# Substitutions in a minibinder against the ppzA carrier domain

The target was the carrier domain of peramine synthetase ppzA from *Metarhizium majus*. Its binding site was a largely helical surface, with a hydrophobic center bordered by loops and by charged, mostly basic, side chains.

Target sequence: QPLTGMERLLCDVWSKVLRLERRTIGPESNFFHLGGDSIAAMKSVGEARKSGIKVAVADVFRHPSLQDLSRQSRYIE

Starting minibinder, 73 residues: MSEAAKGIVALVVREIKKKVEAAGWTKQQIVDFLEETKAWFFDEARLDEMPEKKAIFKGVGEGAHELIKEVLQ

Structure prediction before any mutation:
């Protein structure tokens, strides 16, 4: 099932931070069930910024699925 | 800094502490890890433009610094 543009970008971020192959991460994947912890969550916010994505720190904890976090995230202008 | 932001800082610092306590590392390895962690969070705080994100990243860096002081006592 294809990822949206934002989902693909965040998937790349998660892949880098969690050291997982992109193909193991889907829209329903949960950051913490994939092995993420609070330190990794903070790193993902920093990596997302580097990729041009505005992610609120609290949203990673409140919306840990790829698709839900993508809905909360915005491109940096 | 908001109460939510303070909570996130405390959570992350607590997880850093648990990681070093569980690692089985030497004192020097713990200090090296905490110094790298501190530097990373301070660098991100400097680079981010959003005040609350900057405060959270800085707060975690400060927490890592306090952990270094505890290890070196």
């Amino acid at each position: 099932q294809p990822l949206t543009g934002m989902e693909r970008l965040l998937c790349d971020v998660w892949s880098k931070v969690l050291r997982l192959e992109r193909r193991t991460i889907g829209p329903e994947s949960n950051f913490f069930h994939l092995g993420g912890d609070s330190i990794a969550a903070m790193k993902s916010v920093g990596e997302a910024r580097k990729s041009g994505i505005k992610v609120a720190v609290a949203d990673v904890f409140r919306h840990p699925s790829l698709q839900d976090l993508s809905r909360q995230s915005r491109y940096i202008e | 800094m908001s109460e939510a932001a303070k909570g996130i800082v405390a959570l992350v610092v607590r997880e850093i502490k648990k990681k070093v306590e569980a690692a089985g590392w030497t004192k020097q390895q713990i200090v090296d890890f905490l110094e790298e962690t501190k530097a990373w969070f301070f660098d991100e705080a400097r680079l981010d433009e959003m005040p609350e994100k900057k405060a959270i990243f800085k707060g975690v860096g400060e927490g890592a610094h306090e952990l270094i002081k505890e290890v070196l006592q």

In the starting complex, binder Val12, Phe41, Ile56 and Phe57 converged from three helices on target Met42. The binder's helix 1 also met target Ser38 and Ile39, while acidic residues in helix 2 and the following loop paired with target Arg49. All structures and binding effects described here, however plausible, were computed rather than measured. Each mutant was made from, and compared with, the best design up to that point, called the baseline.

## K53Y

Replacing Lys53 in the binder's helix 3 with tyrosine gave a poorer predicted binder. The lysine had only grazed target Val45, Val55 and Val57, and the mutant could not be placed reliably on the target. A rigid ring may have been hard to accommodate there. The starting design remained the baseline.

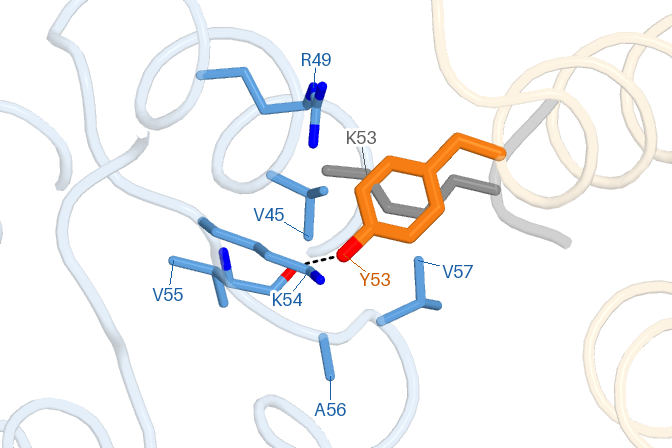
K53Y near target Val45, Arg49 and Lys54 through Val57, with the old side chain in gray, the new one in orange and target residues in blue. In every panel, a dashed line is a polar contact in that particular model; the text follows the consensus of the predictions, so the two can differ.

## E15D

Shortening binder Glu15, in helix 1, to aspartate was predicted to strengthen binding greatly. Glutamate had hydrogen-bonded to the side chain and backbone of target Ser38, but lay close to the negative charge of target Asp37. Aspartate kept a hydrogen bond to Ser38, rested against target Ile39 and no longer approached Asp37. The shorter side chain probably fitted better and eased the repulsion. E15D entered the baseline.

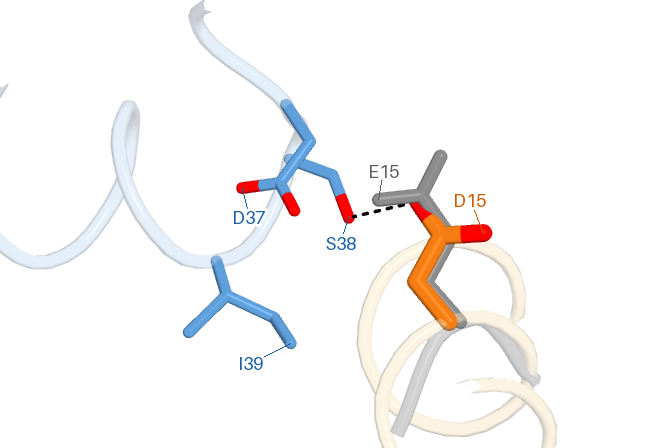
E15D beside target Asp37, Ser38 and Ile39.

## D48W

With tryptophan replacing Asp48, in the loop after the binder's helix 2, the mutant underperformed badly in silico. Aspartate had made only marginal contact with target Arg49 in this baseline. The indole lay against target Val45 and Arg49, but binder Met50 lost contact with target Lys54. Disturbing the loop and removing an acid near basic residues may have outweighed the added packing.

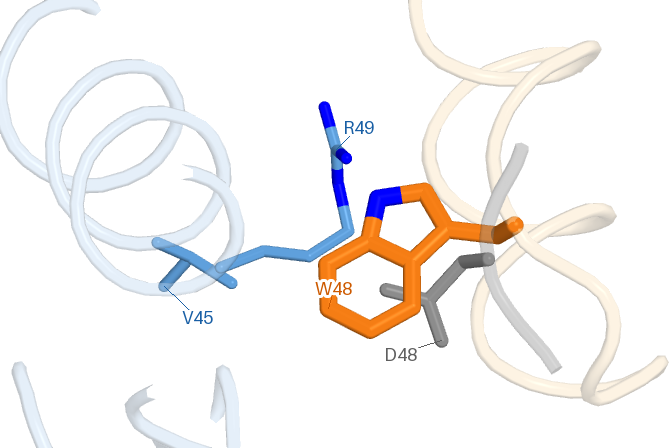
D48W with target Val45 and Arg49.

## L47V+I56K

This mutant, with valine for binder Leu47 in helix 2 and lysine for Ile56 in helix 3, was far less likely to bind, by the model. Leu47 had leaned on target Arg49, and Ile56 on target Met42 and Val57. No dependable complex emerged after the change. Placing a charge against the hydrophobic center was a plausible cause, although neither substitution was tested alone.

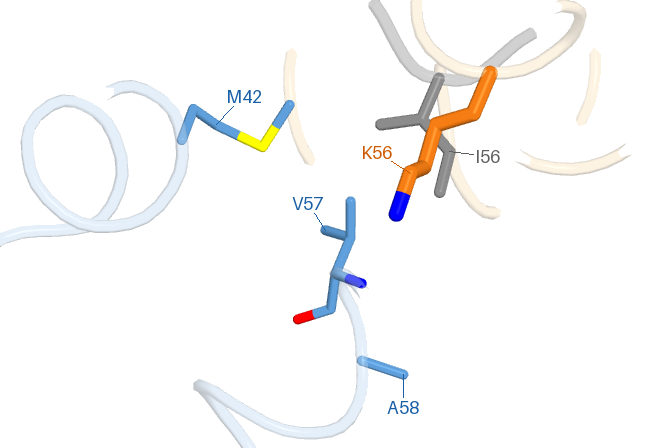
I56K, overlaid on the earlier design's pose, with target Met42, Val57 and Ala58.

## W25Y

Exchanging the binder's loop residue Trp25 for tyrosine left predicted binding essentially unchanged. Neither aromatic side chain made a lasting contact with the target. Binder Lys19 gained a contact with target Ile39 to no evident benefit, and Trp25 was retained.

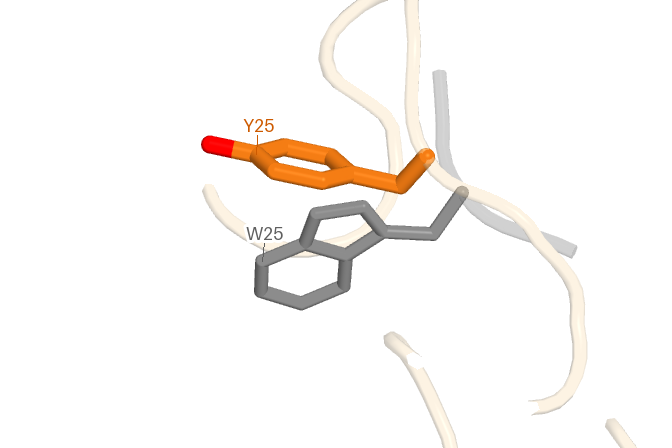
W25Y, with no target residue near enough to be drawn.

## E44D

Aspartate in place of Glu44, in the binder's helix 2, was predicted to diminish binding sharply. Glutamate had formed a salt bridge with target Arg49, whereas aspartate merely brushed target Gly46 and Lys50. The charge was the same, so the loss of one methylene group apparently left the carboxylate short of its partner. Glu44 was kept.

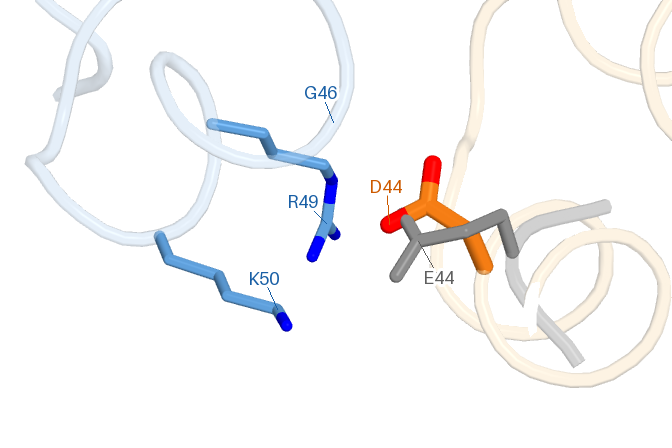
E44D near target Gly46, Arg49 and Lys50.

## D15Y

A much poorer predicted binder resulted when tyrosine replaced binder Asp15 in helix 1. Aspartate had hydrogen-bonded to target Ser38 and touched target Ile39, but the mutant's position on the target was uncertain. Together with the earlier advantage of aspartate over glutamate, this suggested limited room at the position.

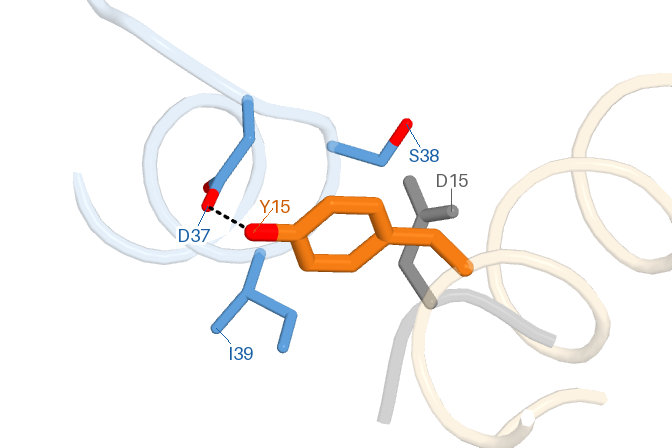
D15Y beside target Asp37, Ser38 and Ile39.

## E44S

Changing binder Glu44 in helix 2 to serine was predicted to weaken binding severely. The salt bridge to target Arg49 disappeared, and serine found no consistent partner. Since both a shorter acid and a small neutral residue fared poorly, the position seemed to need a side chain long enough to carry its charge to the arginine.

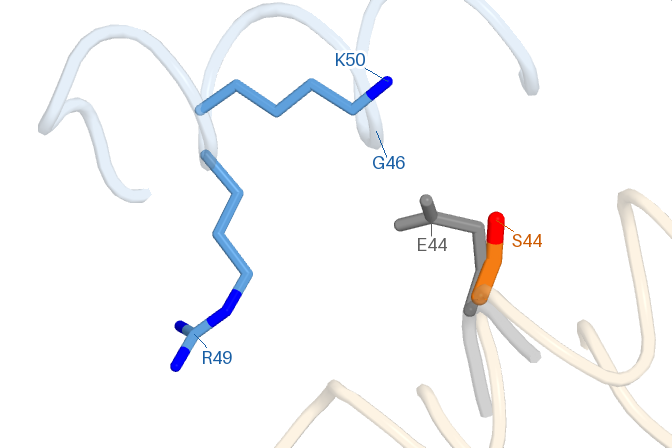
E44S near target Gly46, Arg49 and Lys50.

## K53L

The mutant carrying leucine for binder Lys53, in helix 3, underperformed in silico by a wide margin. Lysine had rested on target Val57 in this baseline, while leucine only skimmed target Val45 and Val57. Contacts also shifted elsewhere. Binder Lys19 and Glu52 gained salt bridges to target Asp37 and Arg49, respectively, but binder Glu44 lost its own to Arg49. Binder Leu11 and Met50 also parted from target Ser38 and Lys54. The branched side chain may have altered how the whole binder sat, despite its apparent chemical match to the valines.

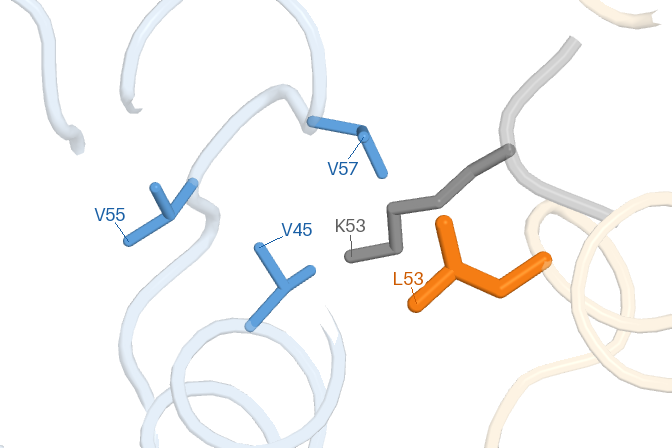
K53L with target Val45, Val55 and Val57.

## I16Y+K19Y

Tyrosines at both Ile16 and Lys19 of the binder's helix 1 made binding much less likely, by the model. Ile16 had lain against target Ile39, which Lys19 scarcely reached. The mutant gave no trustworthy bound arrangement. Two large rings may have crowded this edge of the site, but their effects could not be separated. The baseline still carried only E15D.

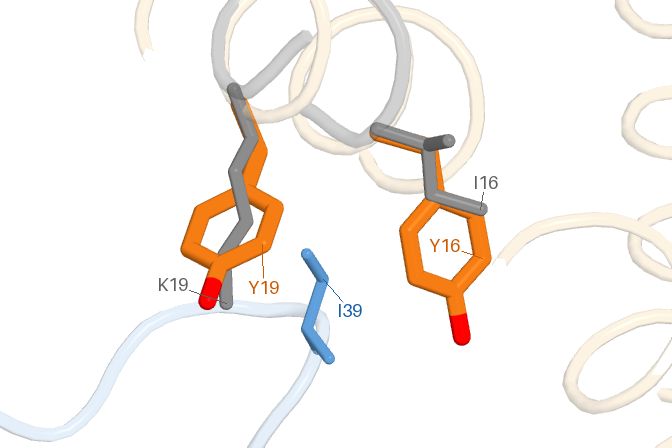
I16Y+K19Y around target Ile39.

## A4E+F41Y

Combining glutamate for binder Ala4, in helix 1, with tyrosine for Phe41, in helix 2, produced a better predicted binder. Alanine had made no persistent contact, whereas Glu4 formed a salt bridge with target Arg62. Tyr41 preserved the aromatic contact with target Met42, and binder Leu11 lost contact with target Phe61. Reaching Arg62 may have helped, but the gain could not be assigned to either substitution. Both joined E15D in the baseline.

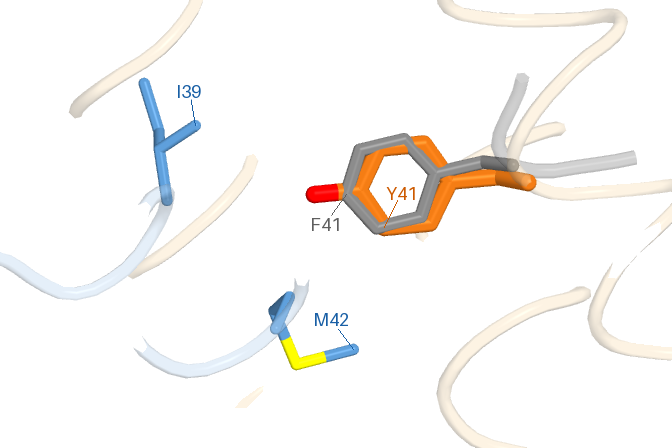
F41Y with target Ile39 and Met42.

## I56L

Swapping binder Ile56 in helix 3 for its isomer leucine was predicted to weaken binding. Isoleucine had contacted both Met42 and Val57 of the target, and leucine kept only Val57. Hydrophobicity alone thus appeared insufficient, with the branching of isoleucine probably better shaped to meet the methionine. Ile56 stayed.

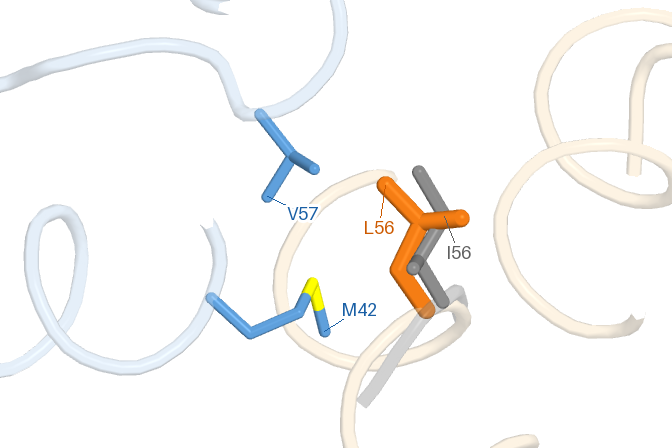
I56L with target Met42 and Val57.

## E49S

Serine in place of the binder's loop residue Glu49 performed on a par with the baseline in silico. Neither residue engaged the target consistently, so this acid, unlike binder Glu44, seemed to contribute little to the interface. The substitution was not carried forward.

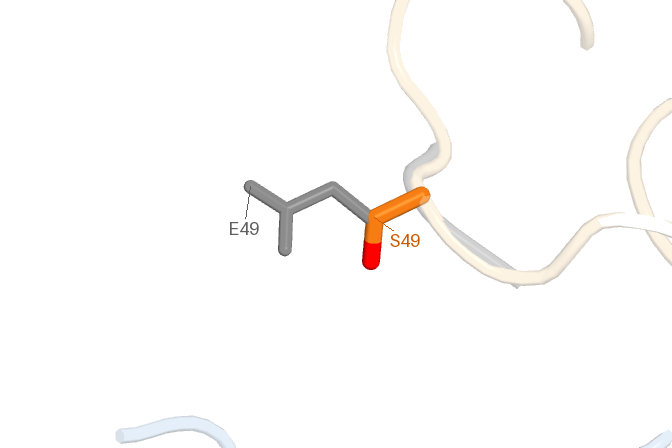
E49S, with no target residue close enough to show.

## K53S

Replacing binder Lys53 in helix 3 with serine was predicted to boost binding. In this baseline, lysine had lain against target Val45 and Val57. Serine kept the Val57 contact and added a hydrogen bond to that residue's backbone. Elsewhere, binder Asp48 gained packing and a salt bridge with target Arg49, and binder Glu4 settled against target Arg62, although binder Ile8 lost contact with Val57.

A small hydroxyl-bearing residue could plausibly satisfy the target's backbone while allowing a close approach, which the bulkier tyrosine and leucine may have hindered. K53S was added to the baseline.

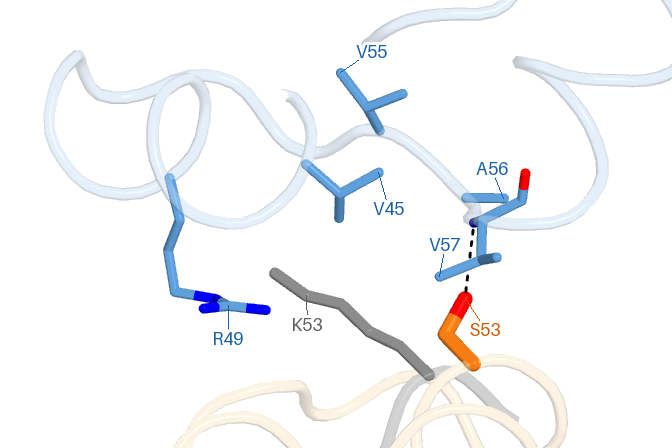
K53S among target Val45, Arg49, Val55, Ala56 and Val57.

## D15P

Proline at binder position 15, in helix 1, made no appreciable difference to predicted binding. It kept the contact with target Ile39 but lacked aspartate's hydrogen bond to target Ser38. Binder Leu11 exchanged its packing against Ser38 for a hydrogen bond from its own backbone, which may have compensated. Compactness therefore seemed more important here than charge, consistent with the poorer showing of glutamate and tyrosine. Asp15 was retained.

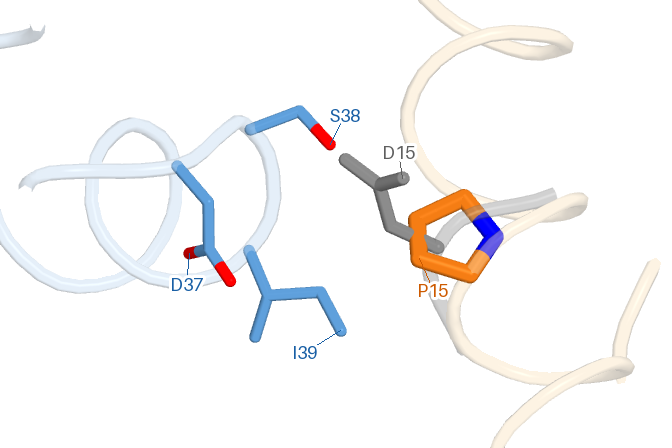
D15P beside target Asp37, Ser38 and Ile39.

## E4L

With leucine replacing binder Glu4 in helix 1, the mutant was about as likely to bind as the baseline, by the model. Leucine still lay along target Arg62 but could not form glutamate's salt bridge. That charge pair thus appeared dispensable, perhaps because contact with the arginine's aliphatic stem served equally well. The baseline kept Glu4.

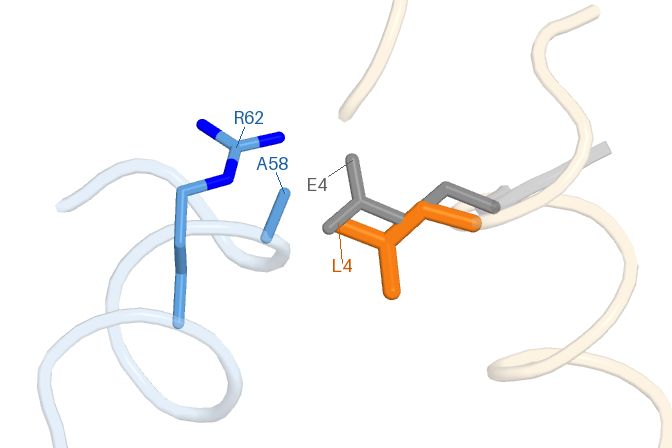
E4L near target Ala58 and Arg62.

## E4Q+S53I

Glutamine for binder Glu4 in helix 1, together with isoleucine for Ser53 in helix 3, was predicted to diminish binding greatly. Gln4 touched target Arg62 without a salt bridge. Ile53 lost the hydrogen bond to the target backbone and made only glancing contact with target Ala56 and Val57. The binder's helix 1 gained polar contacts with target Asp37 and Ser38, but binder Leu47 and Asp48 no longer pressed against target Arg49. The tolerance of E4L and the poor result for K53L pointed to Ile53 as the likelier cause, though it was not tested alone. Neither substitution was kept.

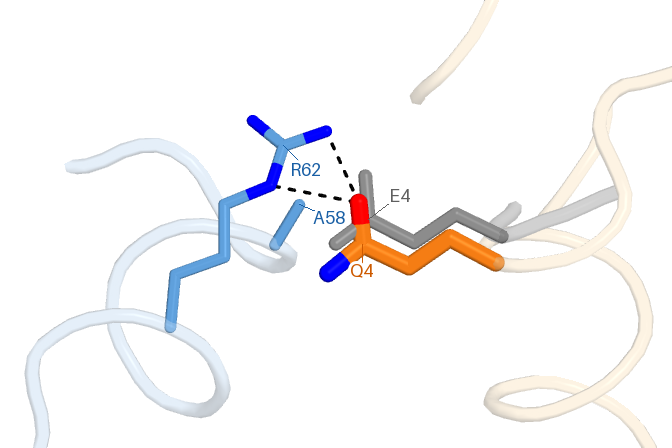
E4Q near target Ala58 and Arg62.

## I16F

Predicted binding held steady when phenylalanine replaced binder Ile16 in helix 1. Both side chains rested on target Ile39, suggesting that this hydrophobic contact tolerated a ring but gained nothing from it. Ile16 remained in the baseline.

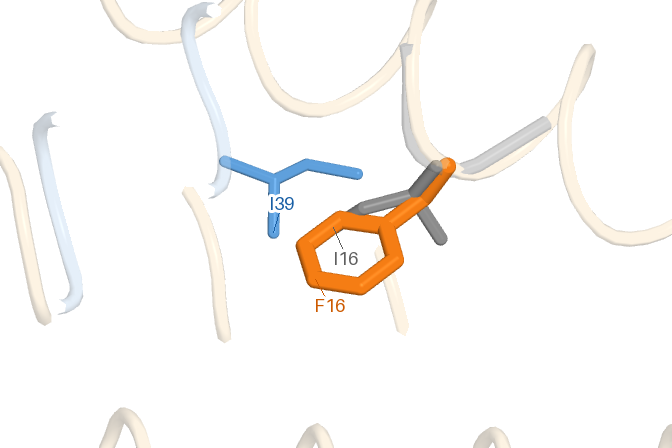
I16F against target Ile39.

## W40F

Reducing binder Trp40, in helix 2, to phenylalanine gave a comparable predicted binder. Either ring lay against target Lys43, so the smaller one apparently covered enough of the lysine's hydrocarbon chain. Binder Lys19 came near the like charge of Lys43 without an evident net penalty. The substitution was not adopted.

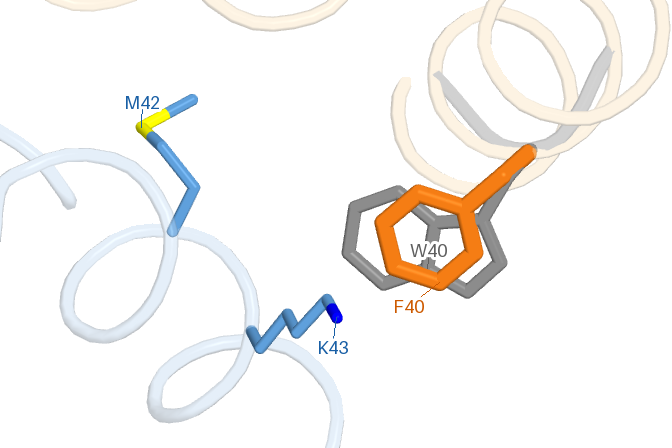
W40F with target Met42 and Lys43.

## A4E+E15D+F41Y+K53S and the preferences of the site

The best design overall carried A4E+E15D+F41Y+K53S. It far outperformed the starting design in silico, and its interface was predicted with confidence.

Final sequence: MSEEAKGIVALVVRDIKKKVEAAGWTKQQIVDFLEETKAWYFDEARLDEMPESKAIFKGVGEGAHELIKEVLQ

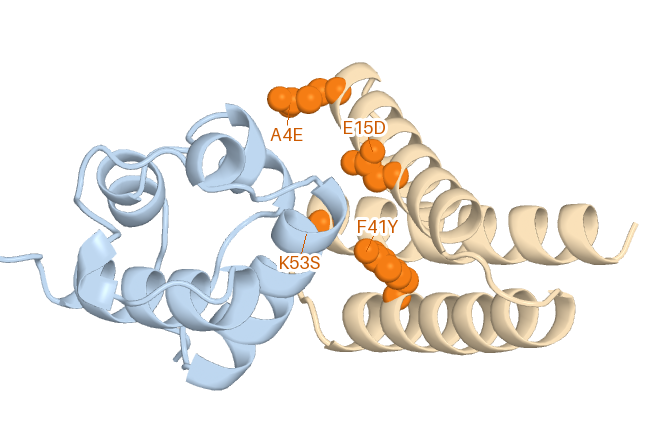
The whole final complex, with the target in pale blue, the binder in pale orange and the side chains that differ from the start as orange spheres.

The predictions favored a hydrophobic core around target Met42, Val45 and Val57, supplied by binder Val12, Tyr41, Ile56 and Phe57, with isoleucine preferred to leucine at position 56. Beside this core they favored compact residues at two places: aspartate or proline at binder position 15, next to target Ser38 and Ile39, and serine at position 53, bonded to the backbone of target Val57. At target Arg49, they favored the reach and charge of binder Glu44, supported by Asp48.

The periphery was more permissive in the model. Binder position 4 accepted glutamate or leucine against target Arg62, position 16 isoleucine or phenylalanine against target Ile39, and position 40 tryptophan or phenylalanine against target Lys43. The predictions argued against long or bulky residues at binder positions 15 and 53, shorter ones at 44 and tryptophan at 48. On the less direct evidence of double mutants, they also disfavored a charge at 56 and paired tyrosines at 16 and 19.